# Side-chain edits in a nanobody directed at a cold-shock protein

A surface built from β-strands and short loops poses a mixed chemical problem. On this cold-shock protein from Pseudomonadaceae, exposed aliphatic side chains lie among charged and polar groups, so a binder must cover nonpolar surface while compensating any polar group it removes from water. The binder examined here is a nanobody (VHH). All structures and effects described are model predictions, untested by experiment.

Target sequence: MDKPYDESPSAPTTGDDTPVVQHQGLVIELDAGQGRGRIETTDGRQLPFHRRDVAGGAFDGLRKGDQVRFAEELGDEGPEARKVERGEV

Starting nanobody: EVQLVESGGGLVKPGGSLRLSCAASGFTLGNFIMFWFRQAPGKEREFVSAIYRSGNIDYADSVKGRFTISRDNAKNSLYLQMNSLRAEDTAVYYCVTWGKDGGVWGTYWGQGTLVTVSS

Computed backbone of the complex, before any changes:
Amino acid sequence: MDKPYDESPSAPTTGDDTPVVQHQGLVIELDAGQGRGRIETTDGRQLPFHRRDVAGGAFDGLRKGDQVRFAEELGDEGPEARKVERGEV
Amino acid sequence: EVQLVESGGGLVKPGGSLRLSCAASGFTLGNFIMFWFRQAPGKEREFVSAIYRSGNIDYADSVKGRFTISRDNAKNSLYLQMNSLRAEDTAVYYCVTWGKDGGVWGTYWGQGTLVTVSS
């Protein structure tokens, strides 16, 4: 009996199919002069991020108190927020 | 249901003081980030102050030394003591939390209380 749906890749594809764990957070600090900020995660940790880590070059549009989504990645000085996007809801 | 109700706004002369209150219900405010934000006519919302879950406190540079944020966990209330008020402090002040309701994280805002600083 065949499965009604098979989630296996039907062909090898690029990395867009790779699961990415997205986290939810809030911008708690911004330093426009240094191009840096901090996000508080839902579990209470605070993660740094840099201007280059904000999607679409949108760092200057962020404000303290904005909700964001991001990927947590290990940087040279510890965990960092990457691929930061202003989150809806 | 998360609810935040601000009070204590009013008309005050430059150099005066006001104390804003925010009564929280539907959550324990001591377990979440609490903010004061303000919005002047024709301007974007502006961060004023926060108490973080760690207990650490932050202020916007424009209000440091003049404003004091505090909370009373027994009354589940947040406060903003505003001293040495200036015309530039005129705004609607909002109590805000970043928290969870029904399993969903979100930013929850009160209705605001108007502060007018005018000679």
């Amino acid at each position: 009996m065949d499965k009604p749906y098979d989630e296996s890749p039907s062909a090898p594809t690029t990395g867009d199919d790779t699961p990415v764990v997205q986290h939810q957070g809030l911008v708690i600090e911004l330093d426009a002069g240094q191009g840096r900020g901090r996000i508080e995660t839902t579990d209470g940790r605070q993660l740094p991020f840099h201007r280059r880590d904000v999607a679409g070059g949108a760092f200057d549009g962020l404000r303290k108190g904005d909700q964001v989504r991001f990927a947590e990645e290990l940087g040279d000085e510890g965990p960092e927020a990457r691929k930061v996007e202003r989150g809806e809801v | 249901e998360v609810q935040l109700v601000e009070s204590g706004g009013g008309l005050v002369k430059p150099g005066g003081s006001l104390r804003l209150s925010c009564a929280a219900s539907g959550f324990t405010l001591g377990n979440f980030i609490m903010f004061w934000f303000r919005q002047a006519p024709g301007k974007e919302r502006e961060f004023v102050s926060a108490i973080y879950r760690s207990g650490n406190i932050d202020y916007a540079d424009s209000v440091k030394g003049r404003f004091t944020i505090s909370r009373d966990n027994a009354k589940n209330s947040l406060y903003l003591q505003m001293n040495s008020l200036r015309a530039e402090d005129t705004a609607v002040y909002y109590c805000v939390t970043w928290g969870k309701d029904g399993g969903v994280w979100g930013t929850y805002w009160g209705q605001g209380t108007l502060v007018t600083v005018s000679s």

Residues are numbered sequentially along each chain, not by an antibody scheme. In the starting model, binder Ile33 and Phe35 in CDR1 meet target Glu40 and Leu26, respectively. In CDR2, Tyr52 lies against target Ile28, while Arg53 and Asp58 form salt bridges with target Glu40 and Lys64. In CDR3, Trp98 covers a patch around target Leu26, and Trp105 rests on target Thr42. Framework residues Glu44 and Phe47 contact target Arg63 and Lys64. Each variant is made from, and compared with, the best design so far, called the working design.

## Ile33Thr

The predicted effect of Ile33Thr is favorable for binding. The CDR1 isoleucine offers only hydrocarbon to target Glu40, whereas threonine forms a hydrogen bond with it. Giving the carboxylate a compact polar partner probably explains the gain, which comes even though binder Arg53 loses its salt bridge to Glu40 and its hydrogen bond to the target Thr41 backbone. The edit is carried forward.

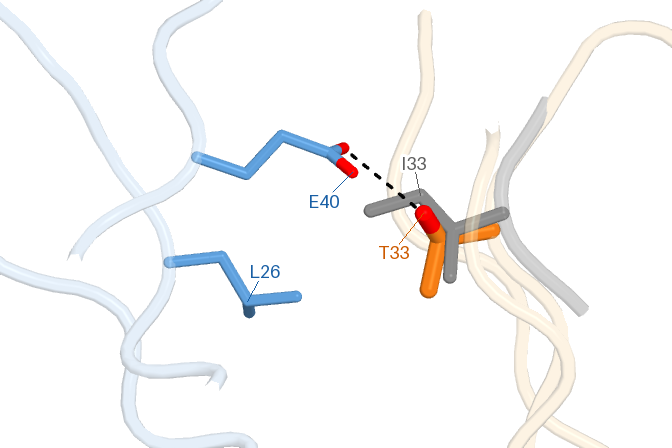
Ile33Thr beside target Leu26 and Glu40, with the old side chain in gray, the new one in orange and target residues in blue. Here and below, any dashes link polar atoms that lie close in one sampled model; some don't hold up in repeat predictions, and the text doesn't count them.

## Tyr52Leu

The Tyr52Leu variant shows improved binding in the model. In the working design, this CDR2 tyrosine lies against target Ile28 and hydrogen-bonds to its backbone. Leucine retains only the nonpolar contact, and binder Arg53 also loses its bond to the target Thr42 backbone. A better fit between two aliphatic side chains may outweigh these losses. Leu52 joins the working design.

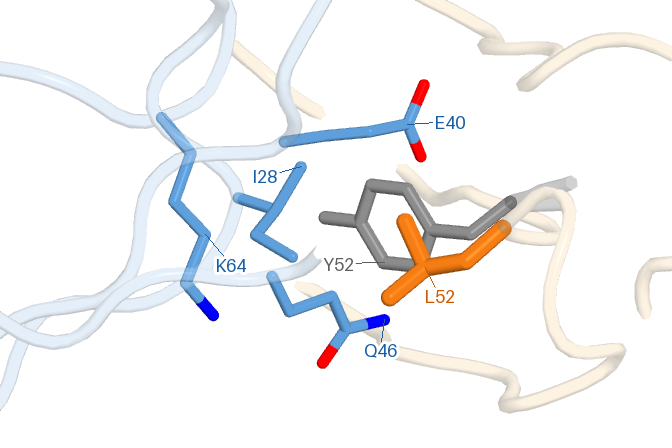
Tyr52Leu with target Ile28, Glu40, Gln46 and Lys64.

## Arg53Gly

The binder with Arg53Gly is expected to bind less avidly than the working design. Arginine's packing against target Glu40 gives way to a hydrogen bond from the glycine backbone, and binder Phe32 and Thr33 gain contacts. These apparently cannot compensate for the missing side chain, or for the flexibility glycine may add to CDR2. Arg53 stays.

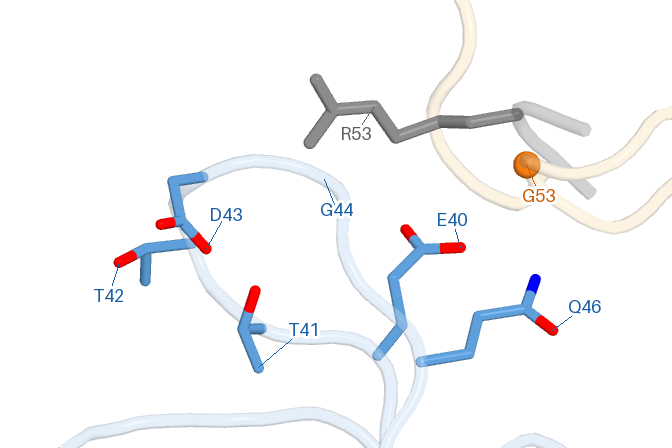
Arg53Gly near target Glu40, Thr41, Thr42 and Gly44.

## Thr33His

With Thr33His, the predicted grip on the target loosens sharply. Threonine hydrogen-bonds to target Glu40, but the histidine variant cannot be placed reliably, so its contacts are unknown. Histidine can also donate a hydrogen bond, which suggests that the ring's size or geometry is the difficulty. Thr33 is retained.

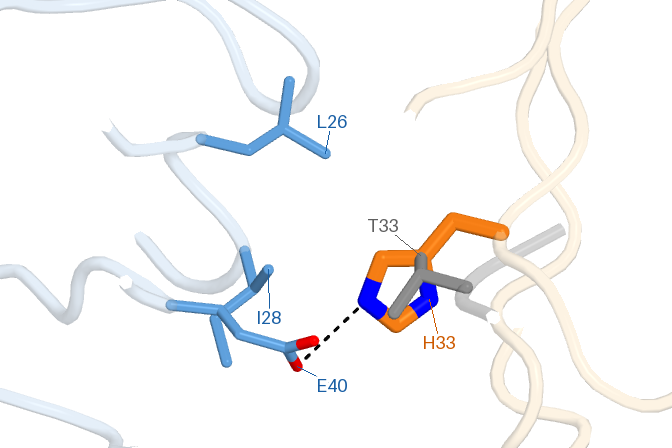
Thr33His with target Leu26, Ile28 and Glu40.

## Arg53Tyr + Asp58Thr

Arg53Tyr + Asp58Thr yields a much looser predicted binder. The original CDR2 residues supply packing against target Glu40 and a salt bridge to target Lys64, and no dependable complex emerges without them. Neutral threonine cannot preserve the charge pair, but this variant alone does not separate the two edits. Neither is kept.

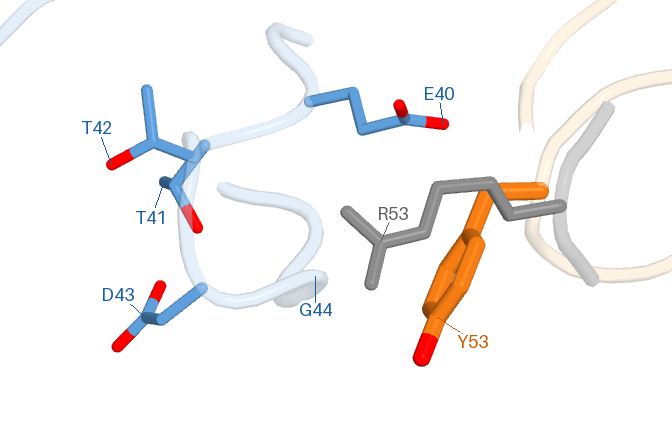
Arg53Tyr, with the variant laid onto the earlier design's pose, near target Glu40, Thr42 and Gly44.

## Lys100Pro

Under Lys100Pro, computed binding is improved. Neither residue makes a persistent target contact from this CDR3 position, although binder Arg53 regains its hydrogen bond to the target Thr42 backbone. Proline restricts backbone rotation and may favor a useful loop conformation, but direct contacts do not explain the result. Pro100 is carried forward.

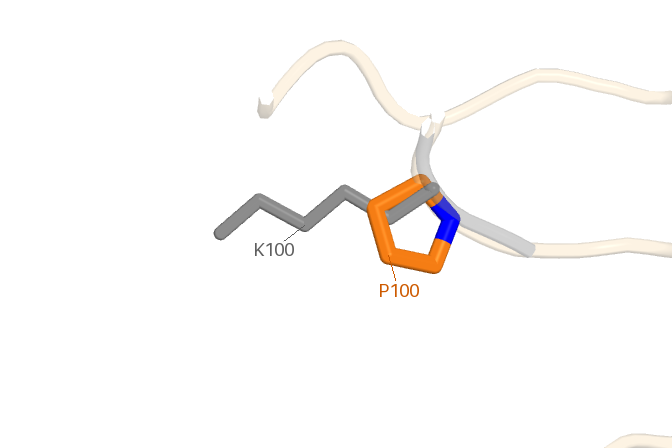
Lys100Pro, with no target residue close enough to be drawn.

## Trp98Lys

The modelled effect of Trp98Lys is strongly unfavorable. The CDR3 tryptophan spans target Gln24, Gly25, Leu26, Glu40, Thr41, Thr42 and Gln67, and hydrogen-bonds to the last of these. The lysine variant has no trustworthy docked arrangement. A narrow, flexible, charged chain is presumably a poor substitute for a flat indole that covers several target segments at once. Trp98 remains.

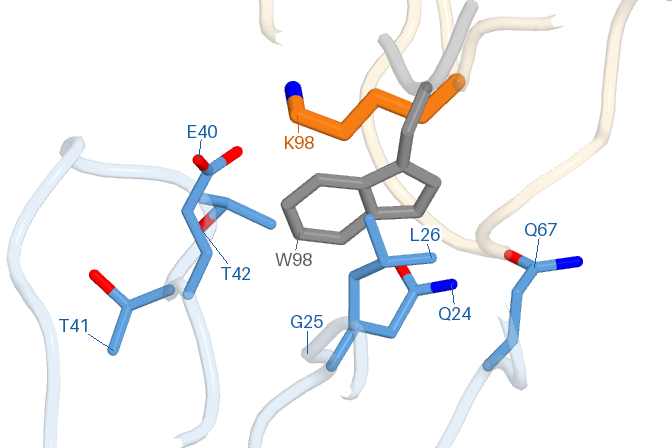
Trp98Lys laid onto the earlier design's pose, near target Gly25, Leu26, Glu40 and Gln67.

## Gly106Thr + Thr107Leu

The Gly106Thr + Thr107Leu variant shows better predicted binding. Before and after these CDR3 edits, binder position 106 only grazes target Gln67, while position 107 sits against it. Threonine may stiffen the loop and leucine may bury more surface, but the unchanged contacts establish neither explanation, and neither edit can be credited alone. Both enter the working design.

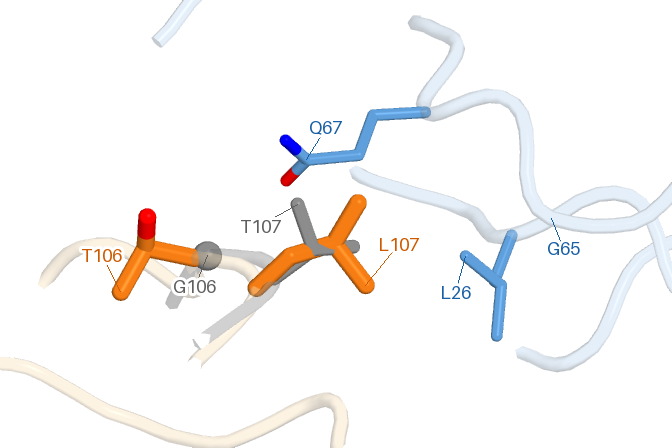
Gly106Thr + Thr107Leu with target Leu26, Gly65 and Gln67.

## Phe35Leu

The binder with Phe35Leu is predicted to bind about as avidly as the working design. The CDR1 phenyl ring rests on target Leu26 and Gly65, which the smaller leucine scarcely reaches. Binder Phe37 now meets Gly65, perhaps offsetting the loss while keeping the patch nonpolar. With no clear gain, Phe35 stays.

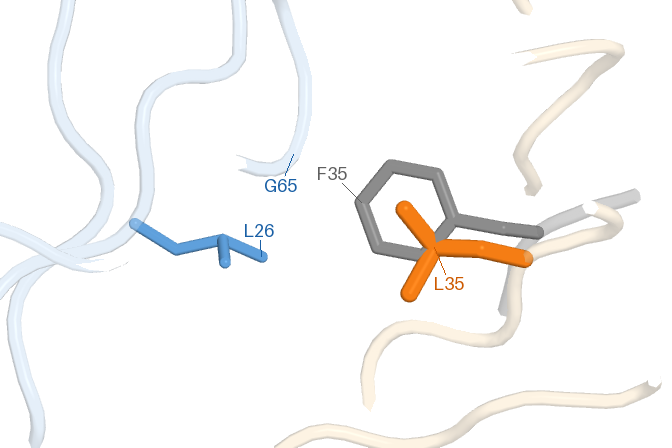
Phe35Leu opposite target Leu26 and Gly65.

## Asp58Tyr

The modelled grip of the Asp58Tyr variant loosens greatly. The salt bridge from CDR2 to target Lys64 disappears, and tyrosine instead lies against target Ile28 and Glu29 and hydrogen-bonds to Gln46. Binder Leu52 and Tyr59 gain contacts, while Phe35, Arg53 and Trp98 lose some of theirs. The new interactions appear to be a poor exchange for the charge pair and the original packing. Asp58 is retained.

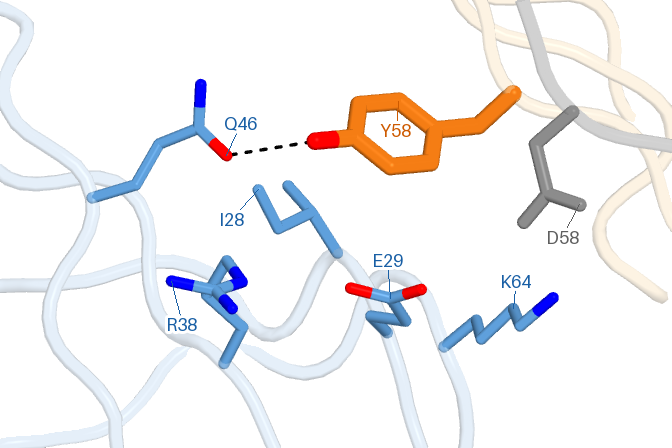
Asp58Tyr among target Ile28, Glu29, Arg38, Gln46 and Lys64.

## Trp105Gln

Trp105Gln, applied to the working design, yields a far weaker binder in the model. This CDR3 tryptophan covers target Thr42 while its backbone hydrogen-bonds to target Gln24. Glutamine merely brushes Gln24, and the nanobody shifts, gaining some contacts but losing others, including that of binder Leu52 with target Ile28. The indole may therefore help set the binder's orientation. The edit is discarded.

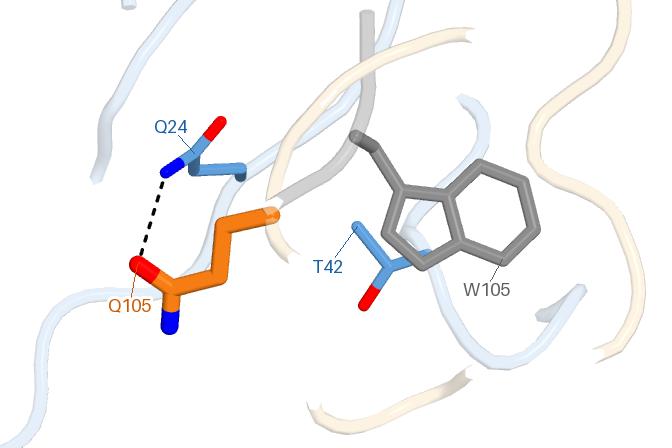
Trp105Gln with target Gln24 and Thr42.

## Arg53Tyr + Val104Leu

Predicted binding under Arg53Tyr + Val104Leu is essentially preserved. Tyrosine loses arginine's hydrogen bond to the target Thr42 backbone, but packs against target Glu40 and Gly44 and bonds to Glu40 through its own backbone. In CDR3, valine only skims target Gln24, and leucine is similarly peripheral to target Gln24 and Arg69.

The tolerance of Tyr53 here points to Asp58Thr as the likelier cause of the earlier pair's decline, although the surrounding sequences differ. The working design is unchanged.

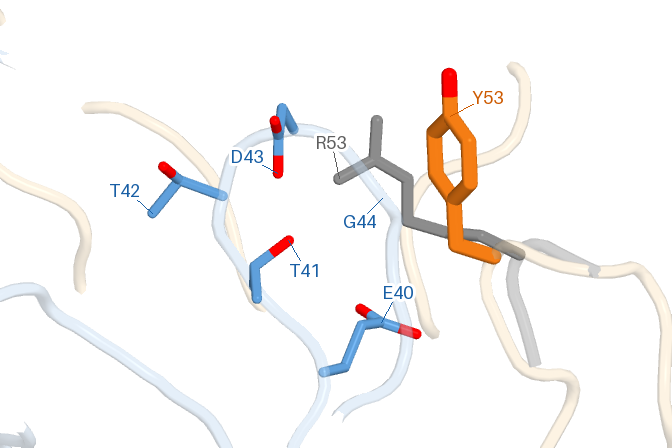
Arg53Tyr beside target Glu40, Thr42 and Gly44.

## Trp98Gln

The computed effect of Trp98Gln is highly unfavorable for binding. No reliable complex is obtained to compare with tryptophan's broad contact around target Leu26. Glutamine could in principle hydrogen-bond to target Gln67, so that capacity alone seems insufficient without the ring's surface. Trp98 is kept.

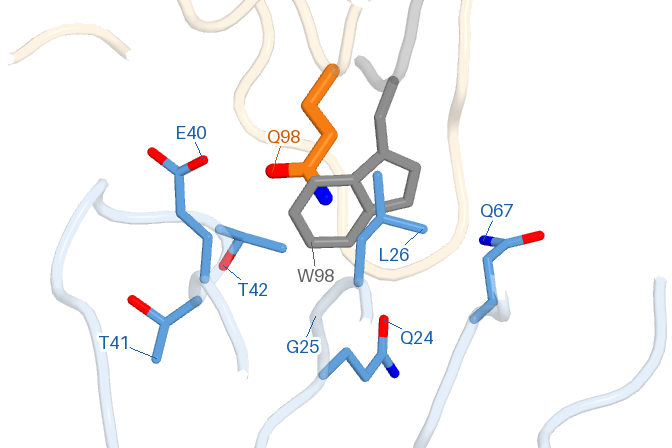
Trp98Gln near target Gly25, Leu26, Glu40 and Gln67.

## Trp98Leu

The Trp98Leu variant shows greatly reduced binding in the model. Leucine still contacts target Gly25, Leu26 and Gln67, but no longer reaches Gln24, Glu40, Thr41 or Thr42, and the hydrogen bond to Gln67 is gone. New contacts from binder Phe37, Glu44 and Trp105 do not rescue it. Hydrophobicity without the indole's reach and polar NH appears inadequate, and the edit is dropped.

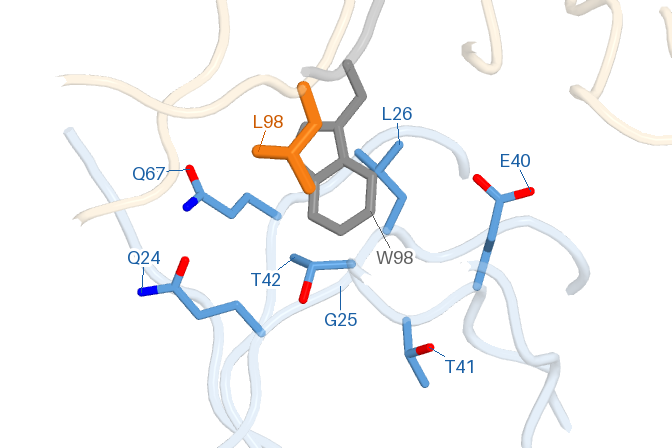
Trp98Leu with target Gln24 to Leu26, Glu40 to Thr42, and Gln67.

## Phe35Tyr

The binder with Phe35Tyr is expected to bind far less avidly than the working design. Tyrosine contacts target Leu26 and Gly65 just as phenylalanine does, yet the nanobody's placement changes. The added hydroxyl may crowd this nonpolar patch or be buried without a partner, problems that the tolerated leucine would avoid. Phe35 remains.

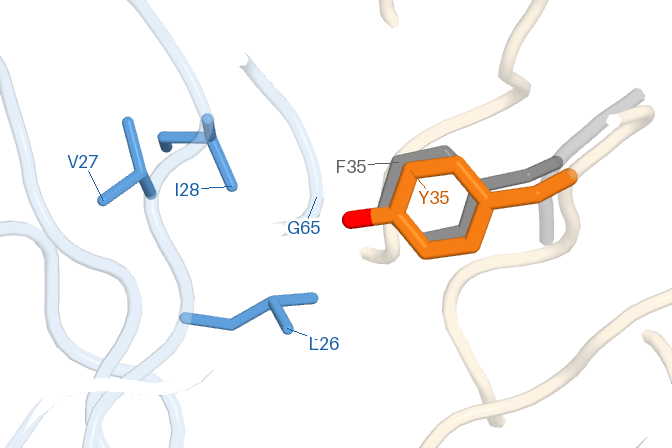
Phe35Tyr with target Leu26, Val27, Ile28 and Gly65.

## Trp105Tyr

The predicted grip of the Trp105Tyr variant loosens substantially. The backbone hydrogen bond to target Gln24 is replaced by one to the target Thr42 backbone, and the ring lies along Thr42, Asp43 and Gly44. The binder moves, forming new contacts while its Phe35 leaves target Gly65 and its Arg53 leaves target Glu40 and Thr42. A smaller aromatic ring apparently cannot maintain the original orientation. Trp105 stays.

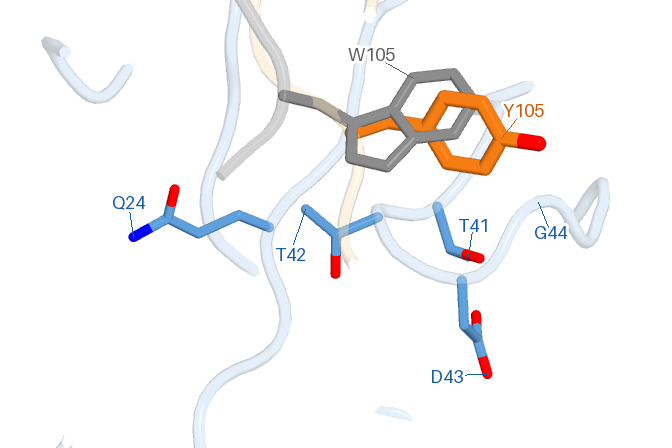
Trp105Tyr near target Gln24, Thr42, Asp43 and Gly44.

## Trp98Thr + Val104His

Trp98Thr + Val104His is predicted to yield a much looser binder. The edits replace the indole that spans the patch around target Leu26 and a valine with only glancing contact at target Gln24, and the resulting complex is too uncertain to interpret. The other variants at binder position 98 suggest that losing tryptophan would suffice, although histidine's contribution is not isolated. Neither edit is adopted.

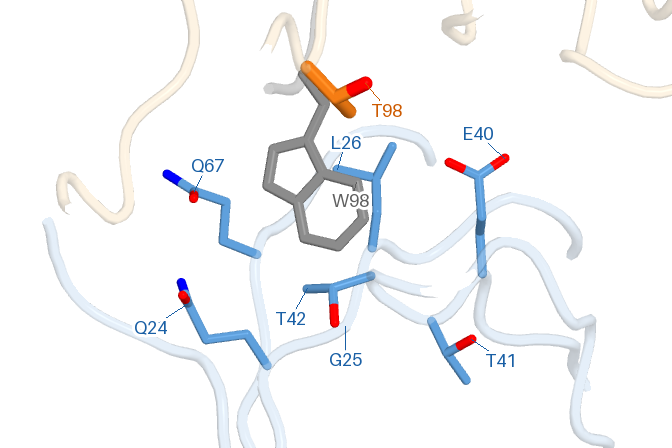
Trp98Thr, with the variant laid onto the earlier design's pose, near target Gly25, Leu26, Glu40 and Gln67.

## The resulting design and its interface

The best design overall carries Ile33Thr + Tyr52Leu + Lys100Pro + Gly106Thr + Thr107Leu. Its predicted binding is far better than that of the starting nanobody, and its interface is modelled with confidence.

Final sequence: EVQLVESGGGLVKPGGSLRLSCAASGFTLGNFTMFWFRQAPGKEREFVSAILRSGNIDYADSVKGRFTISRDNAKNSLYLQMNSLRAEDTAVYYCVTWGPDGGVWTLYWGQGTLVTVSS

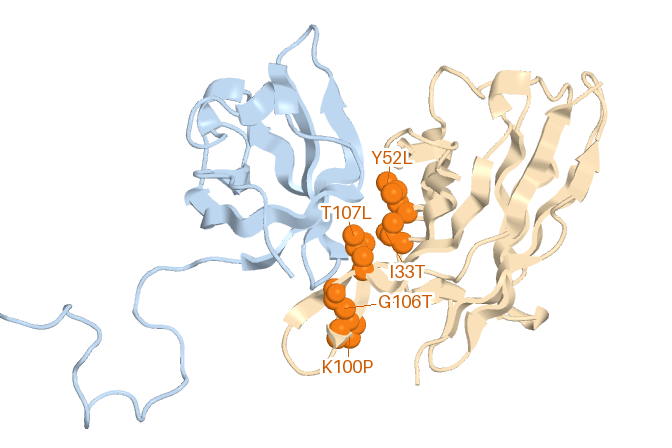
The whole final complex, with the target in pale blue, the binder in pale orange and side chains that differ from the start as orange spheres.

For this target, the predictions favor an interface carried by binder Trp98 across the patch around target Leu26 and Gln67, binder Trp105 between target Gln24 and Thr42, and binder Asp58 paired with target Lys64. Around these, they favor a small hydrogen-bond donor at binder position 33 for target Glu40, a nonpolar side chain at 35 for target Leu26 and Gly65, and an aliphatic one at 52 for target Ile28. Binder position 53 appears to need enough side chain to lie against target Glu40, though not necessarily a positive charge. In CDR3, Pro100 and the Thr106 and Leu107 pair are preferred for reasons the contacts leave open.

The models argue against replacing either interface tryptophan, removing the binder's acid at 58, or introducing histidine at 33, tyrosine at 35 or glycine at 53. New contacts alone are a poor guide, since several variants gain them while their predicted binding falls.